Changing a minibinder against a cupin barrel protein

The target was a Cupin 2 conserved barrel domain protein from Actinomycetota.

Target sequence: MPENIPLSGRDVAVAPSVRRWRRVVTGLDADGRSTVVSDAPCPHVQVVADAPTFAMTDFWRHEKVPVDNAGTADDGLGGPAEISPPAEGSVLRIVEFPPDEHWDTDGGERRARMFHSTASLDYAIVLRGSIWSVLDADERELTEGDVLVQRGTRHRWSNRSGAPCQVAFVLIGGSAV

Starting binder sequence: MKRKVDDDGYFTEDEVFDLFDEVKRRNGTGNPDDAFREILEEYGHLLSPSRLQLLVLIYMYNI

Predicted structure:
Amino acid sequence: MPENIPLSGRDVAVAPSVRRWRRVVTGLDADGRSTVVSDAPCPHVQVVADAPTFAMTDFWRHEKVPVDNAGTADDGLGGPAEISPPAEGSVLRIVEFPPDEHWDTDGGERRARMFHSTASLDYAIVLRGSIWSVLDADERELTEGDVLVQRGTRHRWSNRSGAPCQVAFVLIGGSAV
Amino acid sequence: MKRKVDDDGYFTEDEVFDLFDEVKRRNGTGNPDDAFREILEEYGHLLSPSRLQLLVLIYMYNI
């Protein structure tokens, strides 16, 4: 029964309105000269069947620092989809947040329960639209070009607008607060 | 964890949220991905399709 409900984008159709992101990856040619080794729409998209306008696109995952740039360009995303960054590494992700009403159809009951924290340092940059970072003691609206540095604090996300919001994240494994 | 089920044997929406709290408790503040898969294996049969979709939504929203 649980196996019939997919957790990844390749098993669930992504809503047509969800933006697809180009990924360009560099590397070395046979002579050791810098070049582009991949230029295509990013293939690593995840959605939820009941909320296909909520989408995560993962661009790169590395398990630890220092990063090993030798060899072939392995994006670290070939295994099962995971939302957390590696404990000693990071993940580059863009999240498309739909308006809250797309997934919270019970008059606001669901969103009040979405507070969470992770053992990570997160850089978040709003690419388009508006999102609220809601904390225990305060909240802030973030719009295009705004940067949030999230230091493992308890939070939830709230899109109070009528349009999608697109946020770039770098999630860096860290200690819990 | 105390488990309550509705009259037809499925977890209620509140209990789905409590189930995800159990995911976080098993891993502390670390990586919930393994605990999430364990919880699905243990309790998936007590989740209606709509409740399972909610659990997956909560999991993905934990960013």
């Amino acid at each position: 029964m649980p196996e019939n409900i997919p957790l990844s984008g390749r098993d669930v159709a992504v809503a047509p309105s969800v933006r697809r992101w180009r990924r360009v990856v560099t590397g070395l040619d046979a002579d050791g000269r810098s070049t582009v080794v991949s230029d295509a729409p990013c293939p690593h998209v995840q959605v939820v069947a009941d909320a296909p306008t909520f989408a995560m696109t993962d661009f790169w995952r590395h398990e630890k620092v220092p990063v090993d740039n030798a060899g072939t360009a392995d994006d670290g995303l070939g295994g099962p989809a995971e939302i957390s960054p590696p404990a000693e590494g990071s993940v580059l992700r863009i999240v498309e947040f739909p308006p809250d009403e797309h997934w919270d159809t019970d008059g606001g009951e669901r969103r009040a329960r979405m507070f969470h924290s992770t053992a990570s340092l997160d850089y978040a940059i709003v690419l388009r639209g508006s999102i609220w970072s809601v904390l225990d003691a305060d909240e802030r609206e973030l719009t295009e070009g705004d940067v949030l540095v999230q230091r493992g604090t308890r939070h939830r996300w709230s899109n109070r607008s009528g349009a999608p919001c697109q946020v770039a994240f770098v999630l860096i494994g860290g200690s819990a607060v | 964890m105390k488990r309550k089920v509705d009259d037809d044997g499925y977890f209620t929406e509140d209990e789905v949220f409590d189930l995800f709290d159990e995911v976080k408790r098993r891993n502390g503040t670390g990586n919930p991905d393994d605990a999430f898969r364990e919880i699905l294996e243990e309790y998936g049969h007590l989740l209606s399709p709509s409740r399972l979709q909610l659990l997956v939504l909560i999991y993905m929203y934990n960013i």

Every structure described here, and every gain, loss or lack of effect, was computed rather than measured.

The first round applied D14S/L52Y to the starting binder, and the bottom line was improved predicted binding. In helix 1, D14 had formed a salt bridge with target R113, which the shorter, neutral serine only grazed. In helix 3, L52 had rested against target I5, whereas the tyrosine lightly brushed P6. These sparser contacts did not explain the gain, and neither change could be credited alone. The variant became the template for further changes.

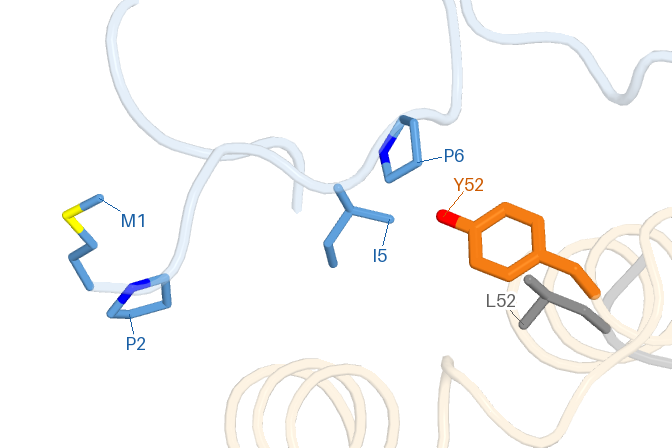
L52Y near target M1, P2, I5 and P6, with the old side chain gray, the new one orange and target residues blue. Only one of the repeated predictions is pictured each time, with dashes for its possible hydrogen bonds; some don't hold up in repeat predictions, and the text doesn't count them.

For F36A in round two, the predicted outcome was a large gain of affinity. In the template, this helix 2 phenylalanine had no lasting contact with the target, and neither did the alanine that replaced it. Elsewhere, binder Y52 gained a hydrogen bond to the backbone of target P6, binder D34 no longer sat near the like-charged target E82, and binder Q53 lost its contacts with target A49. Removing the bulky ring may have let the binder settle differently. F36A was carried forward.

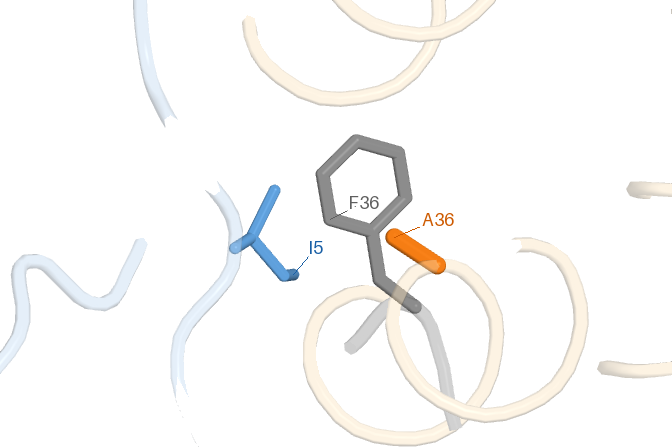
F36A beside target I5.

In round three, computed binding strength for M60W/Y61L was far lower than for the template. In helix 3, M60 had lain against target Q46, V47, V48 and M56; tryptophan lost V47 and reached S8 and I83. Leucine at 61 kept the tyrosine's contacts with target F54, W103 and M114 and its backbone hydrogen bond to H116, but lost W157. Binder Q53 also left target D50. A rigid indole may have fitted this largely hydrophobic patch less well than flexible methionine, though the changes were not separated. Both were dropped.

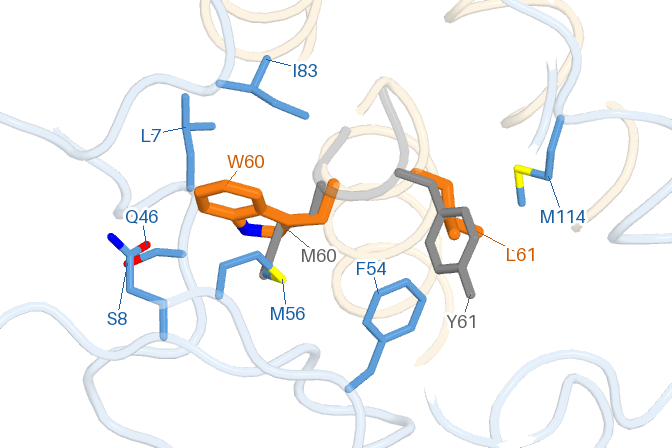
M60W/Y61L among target L7, S8, Q46, F54, M56, I83 and M114.

Round four tried S14L/D18G/D21N/P32E, and the upshot was much poorer predicted binding. In helix 1, S14 had skimmed target R113, while D18 and D21 had formed salt bridges with it. P32, in helix 2, had leaned on target I83. The variant could not be placed reliably on the target. Losing both acids, putting glycine in a helix and adding negative charge near target E82 were all plausible costs.

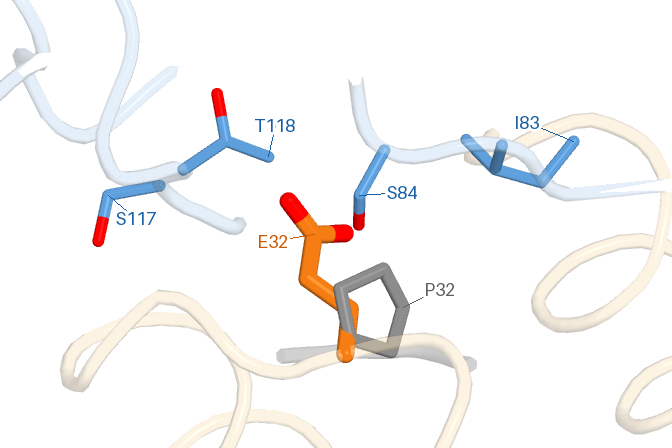
P32E near target I83, S84, S117 and T118, with the variant overlaid on the earlier design's pose.

R3K, in round five, gave a predicted loss of affinity. Neither arginine nor lysine at this binder loop position made a persistent contact with the target, so the interface offered no explanation. R3 stayed.

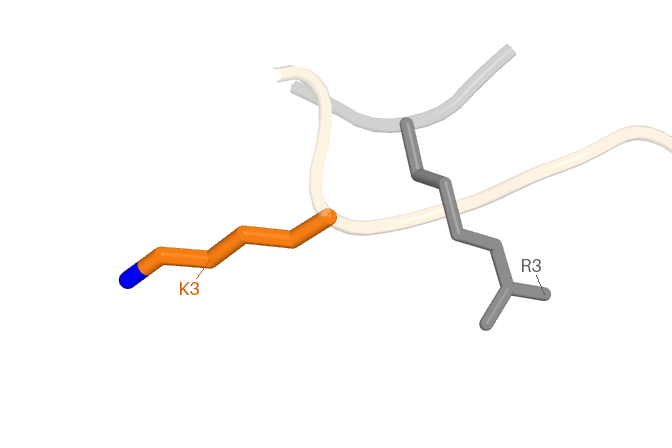
R3K, with the old binder overlaid on the new pose and no target residue close enough to draw.

Modelled binding for round six's D18E/L54Y/I58V/Y59L fell far below the template's. Binder D18 had paired with target R113. Along helix 3, L54 had touched target R110, I58 had grazed M114, and Y59 had contacted L7 and I83 while hydrogen bonding to the I83 backbone. No dependable complex emerged. The changes largely preserved charge or hydrophobicity, suggesting that size and shape mattered too, but none could be singled out.

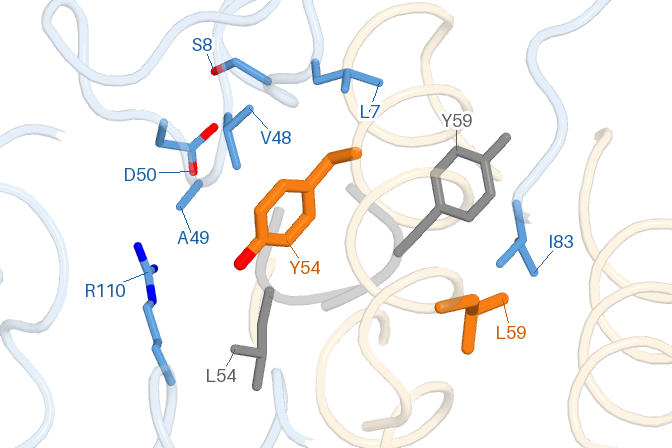
Y59L and L54Y with target L7, S8, V48, A49, D50, I83 and R110.

The verdict on Q53N in round seven was that predicted binding was essentially unaffected. The helix 3 glutamine had rested on target D50, and the shorter asparagine kept that contact and added a hydrogen bond to it. Meanwhile, binder Y52 lost its hydrogen bond to target P6, so the two effects may have cancelled. The template was retained.

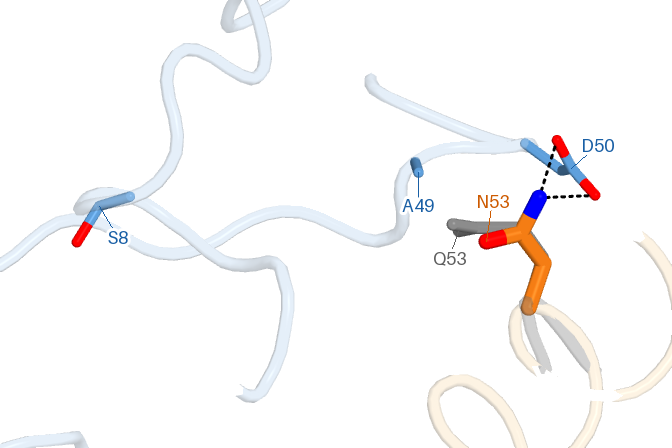
Q53N beside target S8, A49 and D50.

Round eight's R37K brought a large predicted loss of affinity. Binder R37, in helix 2, had formed a salt bridge with target E82, and with lysine there the binder had no convincing placement. Positive charge alone was apparently insufficient. Arginine's longer reach and flat guanidinium group, which can make paired hydrogen bonds with a carboxylate, may have been needed.

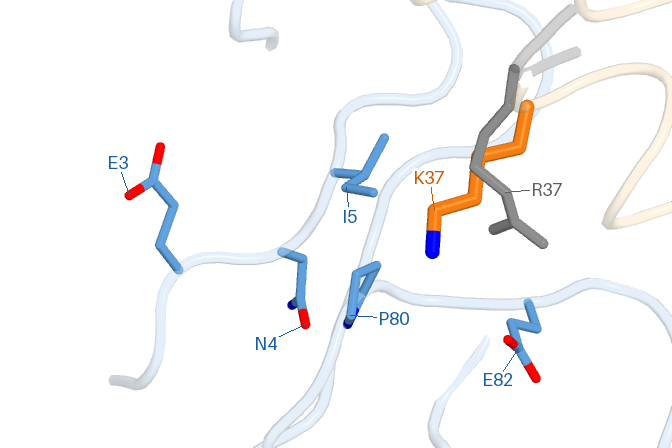
R37K with target E3, N4, I5, P80 and E82.

In round nine, computed binding strength for D21Y/V56I was about level with the template's. Binder position 21 traded its salt bridge with target R113 for glancing contacts from R113 through H116, and binder S14 gained a hydrogen bond to R113. In helix 3, V56 had sat against target L7, whereas isoleucine just reached P6. The D21 salt bridge thus looked dispensable, at least in this combination. Neither change was kept.

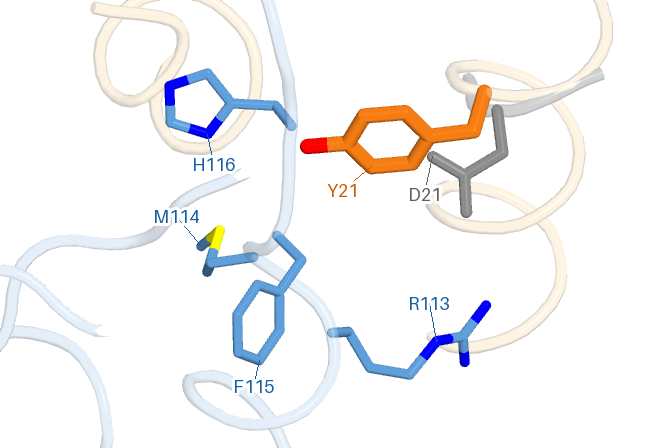
D21Y alongside target R113, M114, F115 and H116.

Round ten tested F17L, and the result was much poorer predicted binding. The helix 1 phenylalanine had lain across target R110, R113 and M114, but leucine reached only R113. A broad aromatic ring can cover methionine and the long side chains of arginines, and the smaller leucine probably left that surface poorly covered. F17 stayed.

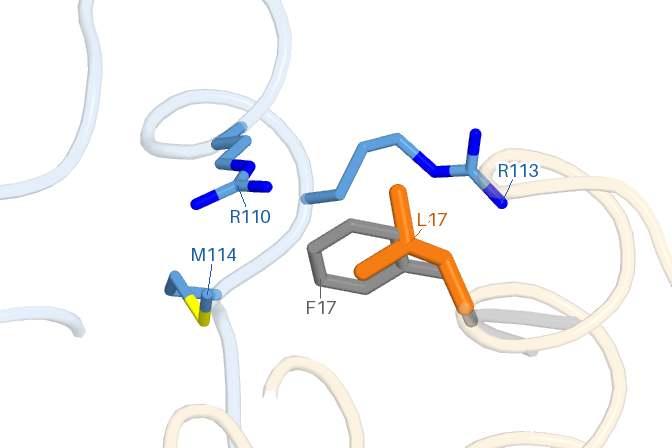
F17L against target R110, R113 and M114.

For R37Y in round eleven, the predicted outcome was a steep drop in affinity. Tyrosine could not provide the salt bridge that binder R37 made with target E82, and the position of the binder became uncertain. Together with the lysine result, this suggested a specific preference for arginine.

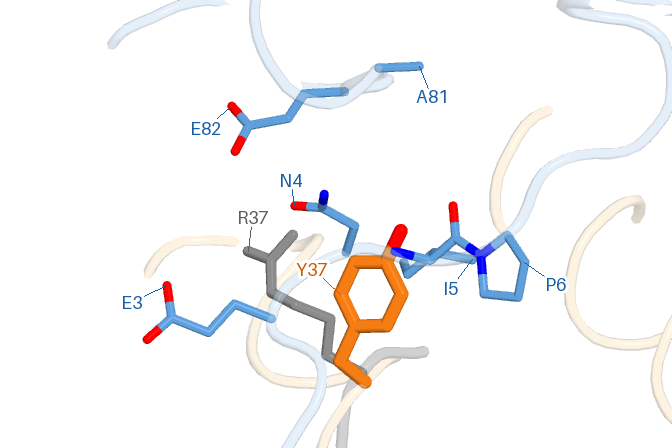
R37Y near target E3, N4, I5, P6, A81 and E82, with the variant superimposed on the earlier design's pose.

Modelled binding for Y52L/Y59K, in round twelve, was far weaker than for the template. Binder Y52 had contacted target P6 and hydrogen bonded to its backbone, while Y59 had done likewise with I83 and also touched L7. No trustworthy binding mode was found. Restoring the original leucine removed a hydroxyl, and lysine brought a charge toward hydrophobic residues; either could have contributed.

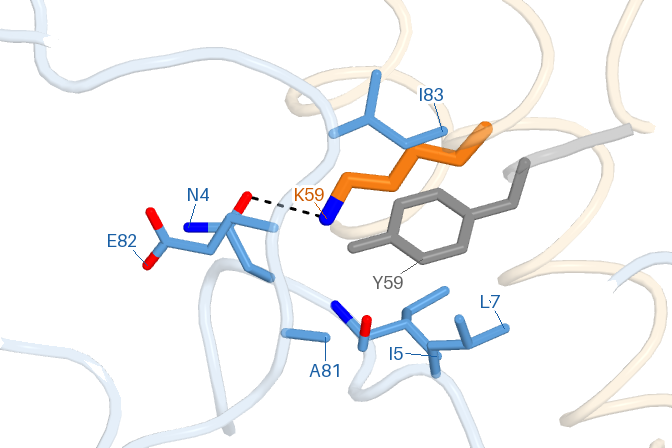
Y59K with target N4, I5, L7, A81, E82 and I83.

The bottom line on round thirteen's Q53W/I58W/M60Q/Y61A was much poorer predicted binding. Tryptophans replaced binder residues that had touched target D50 and skimmed M114. M60, which had covered target Q46 to V48 and M56, became polar, and Y61, which had met F54, W103, M114 and W157, shrank to alanine. The complex could not be modelled with confidence. Helix 3 may have gained bulk where it lacked room while losing hydrophobic contact where it needed it.

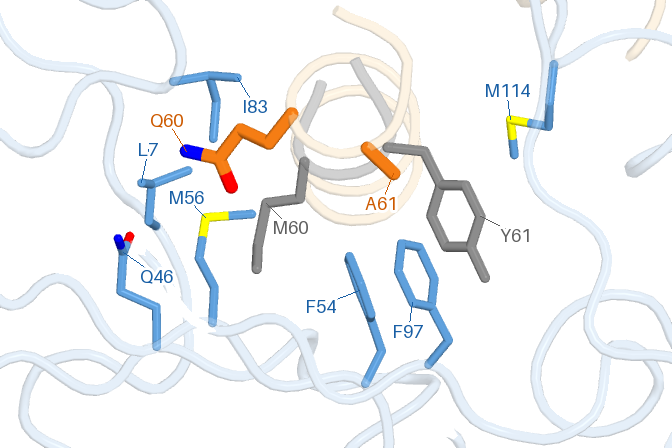
M60Q and Y61A among target L7, Q46, F54, M56, I83, F97 and M114, with the variant overlaid on the earlier design's pose.

Round fourteen combined E41R/Q53N/Y59Q/Y61M, giving a predicted gain of affinity. Binder position 41, in helix 2, had no stable target contact before or after. N53 again hydrogen bonded to target D50. Q59 kept target L7 but gave up the contact and hydrogen bond with I83, which binder D33 now leaned against. M61 lost target W157 but retained F54, W103, M114 and the backbone hydrogen bond to H116. Binder M60 shifted from target Q46 and V47 toward A55, and Y52 lost its hydrogen bond to P6.

Q53N had been neutral alone, so the gain presumably involved the other changes or their combination. It also suggested that the tyrosine hydrogen bonds and the W157 contact from position 61 were not essential, and need not explain the earlier losses. This variant became the template.

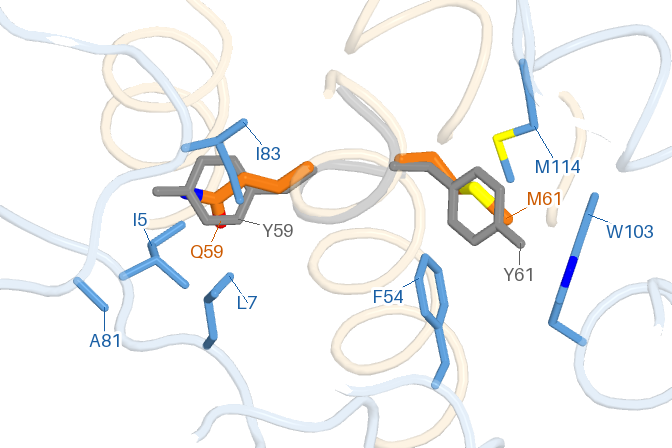
Y61M and Y59Q with target I5, L7, F54, A81, I83, W103 and M114.

In round fifteen, predicted binding strength for Y10L/N62Q roughly matched the template's. Binder loop position 10 stayed clear of the target. At the end of helix 3, Q62 kept the asparagine's contact with target H116 and added a hydrogen bond to it through the backbone. Binder E13 gained packing against target R110 as L54 lost it. These exchanges brought no evident net benefit and were not adopted.

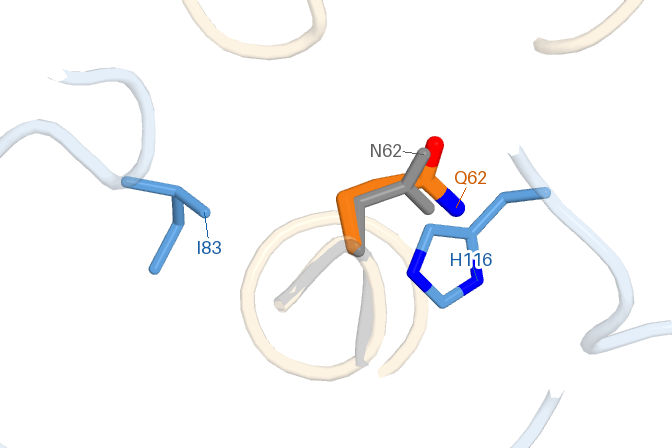
N62Q near target I83 and H116.

For L54W in round sixteen, the computed outcome was a large loss of affinity. The helix 3 leucine had nestled against target R110, and with tryptophan the binder found no reliable fit. L54Y had also belonged to a much poorer variant, consistent with too little room here for an aromatic ring.

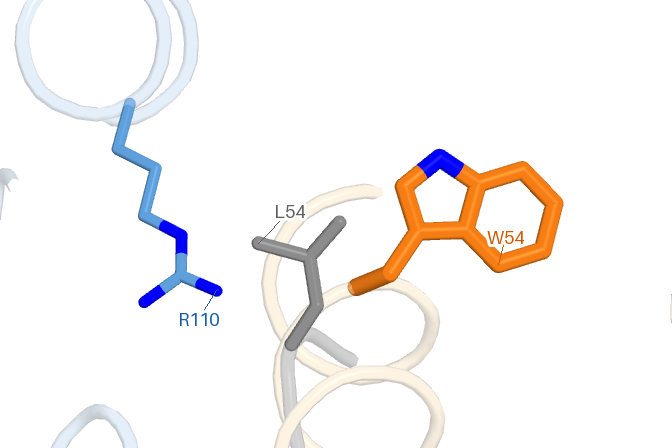
L54W beside target R110.

The best design overall was that of round fourteen, carrying D14S/F36A/E41R/L52Y/Q53N/Y59Q/Y61M. It ranked far above the starting binder, with a confidently predicted interface.

Final binder sequence: MKRKVDDDGYFTESEVFDLFDEVKRRNGTGNPDDAAREILREYGHLLSPSRYNLLVLIQMMNI

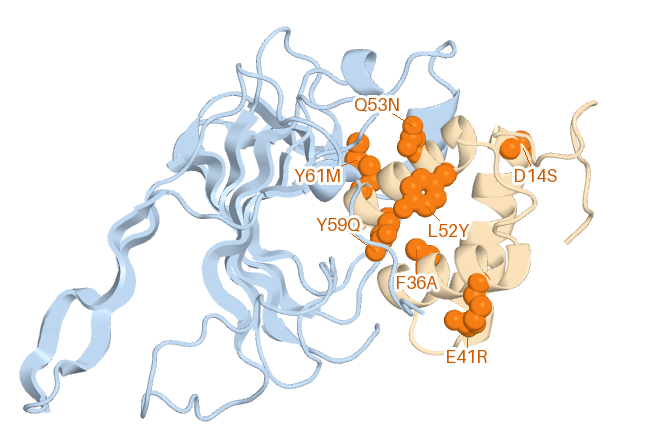
The whole final complex, with the target pale blue, the binder pale orange and side chains that differ from the start as orange spheres.

The predictions favored a hydrophobic center on binder helix 3. L57 and the flexible M60 and M61 covered target V48, F54, M56, W103 and M114, while the terminal I63 met I83, V95 and F169 and made backbone hydrogen bonds to H116, H155 and W157. L57 and I63 were never varied, so their importance was inferred from contacts alone.

Around that center, the predictions favored aromatic F17 over target R110, R113 and M114, arginine at binder 37 opposite target E82, leucine at 54 against target R110, and a small residue at 36, which ended up against target I5. Binder E13, D18 and D21 paired with the target arginines, D33 hydrogen bonded to I83 and S84, and neutral amides at 53 and 59 were accommodated beside D50 and L7. The clearest things to avoid were shrinking F17, replacing R37 even with lysine, and putting a large ring at 36 or 54. Combinations that replaced M60 or D18 also had much weaker predicted binding, although neither position was tested alone.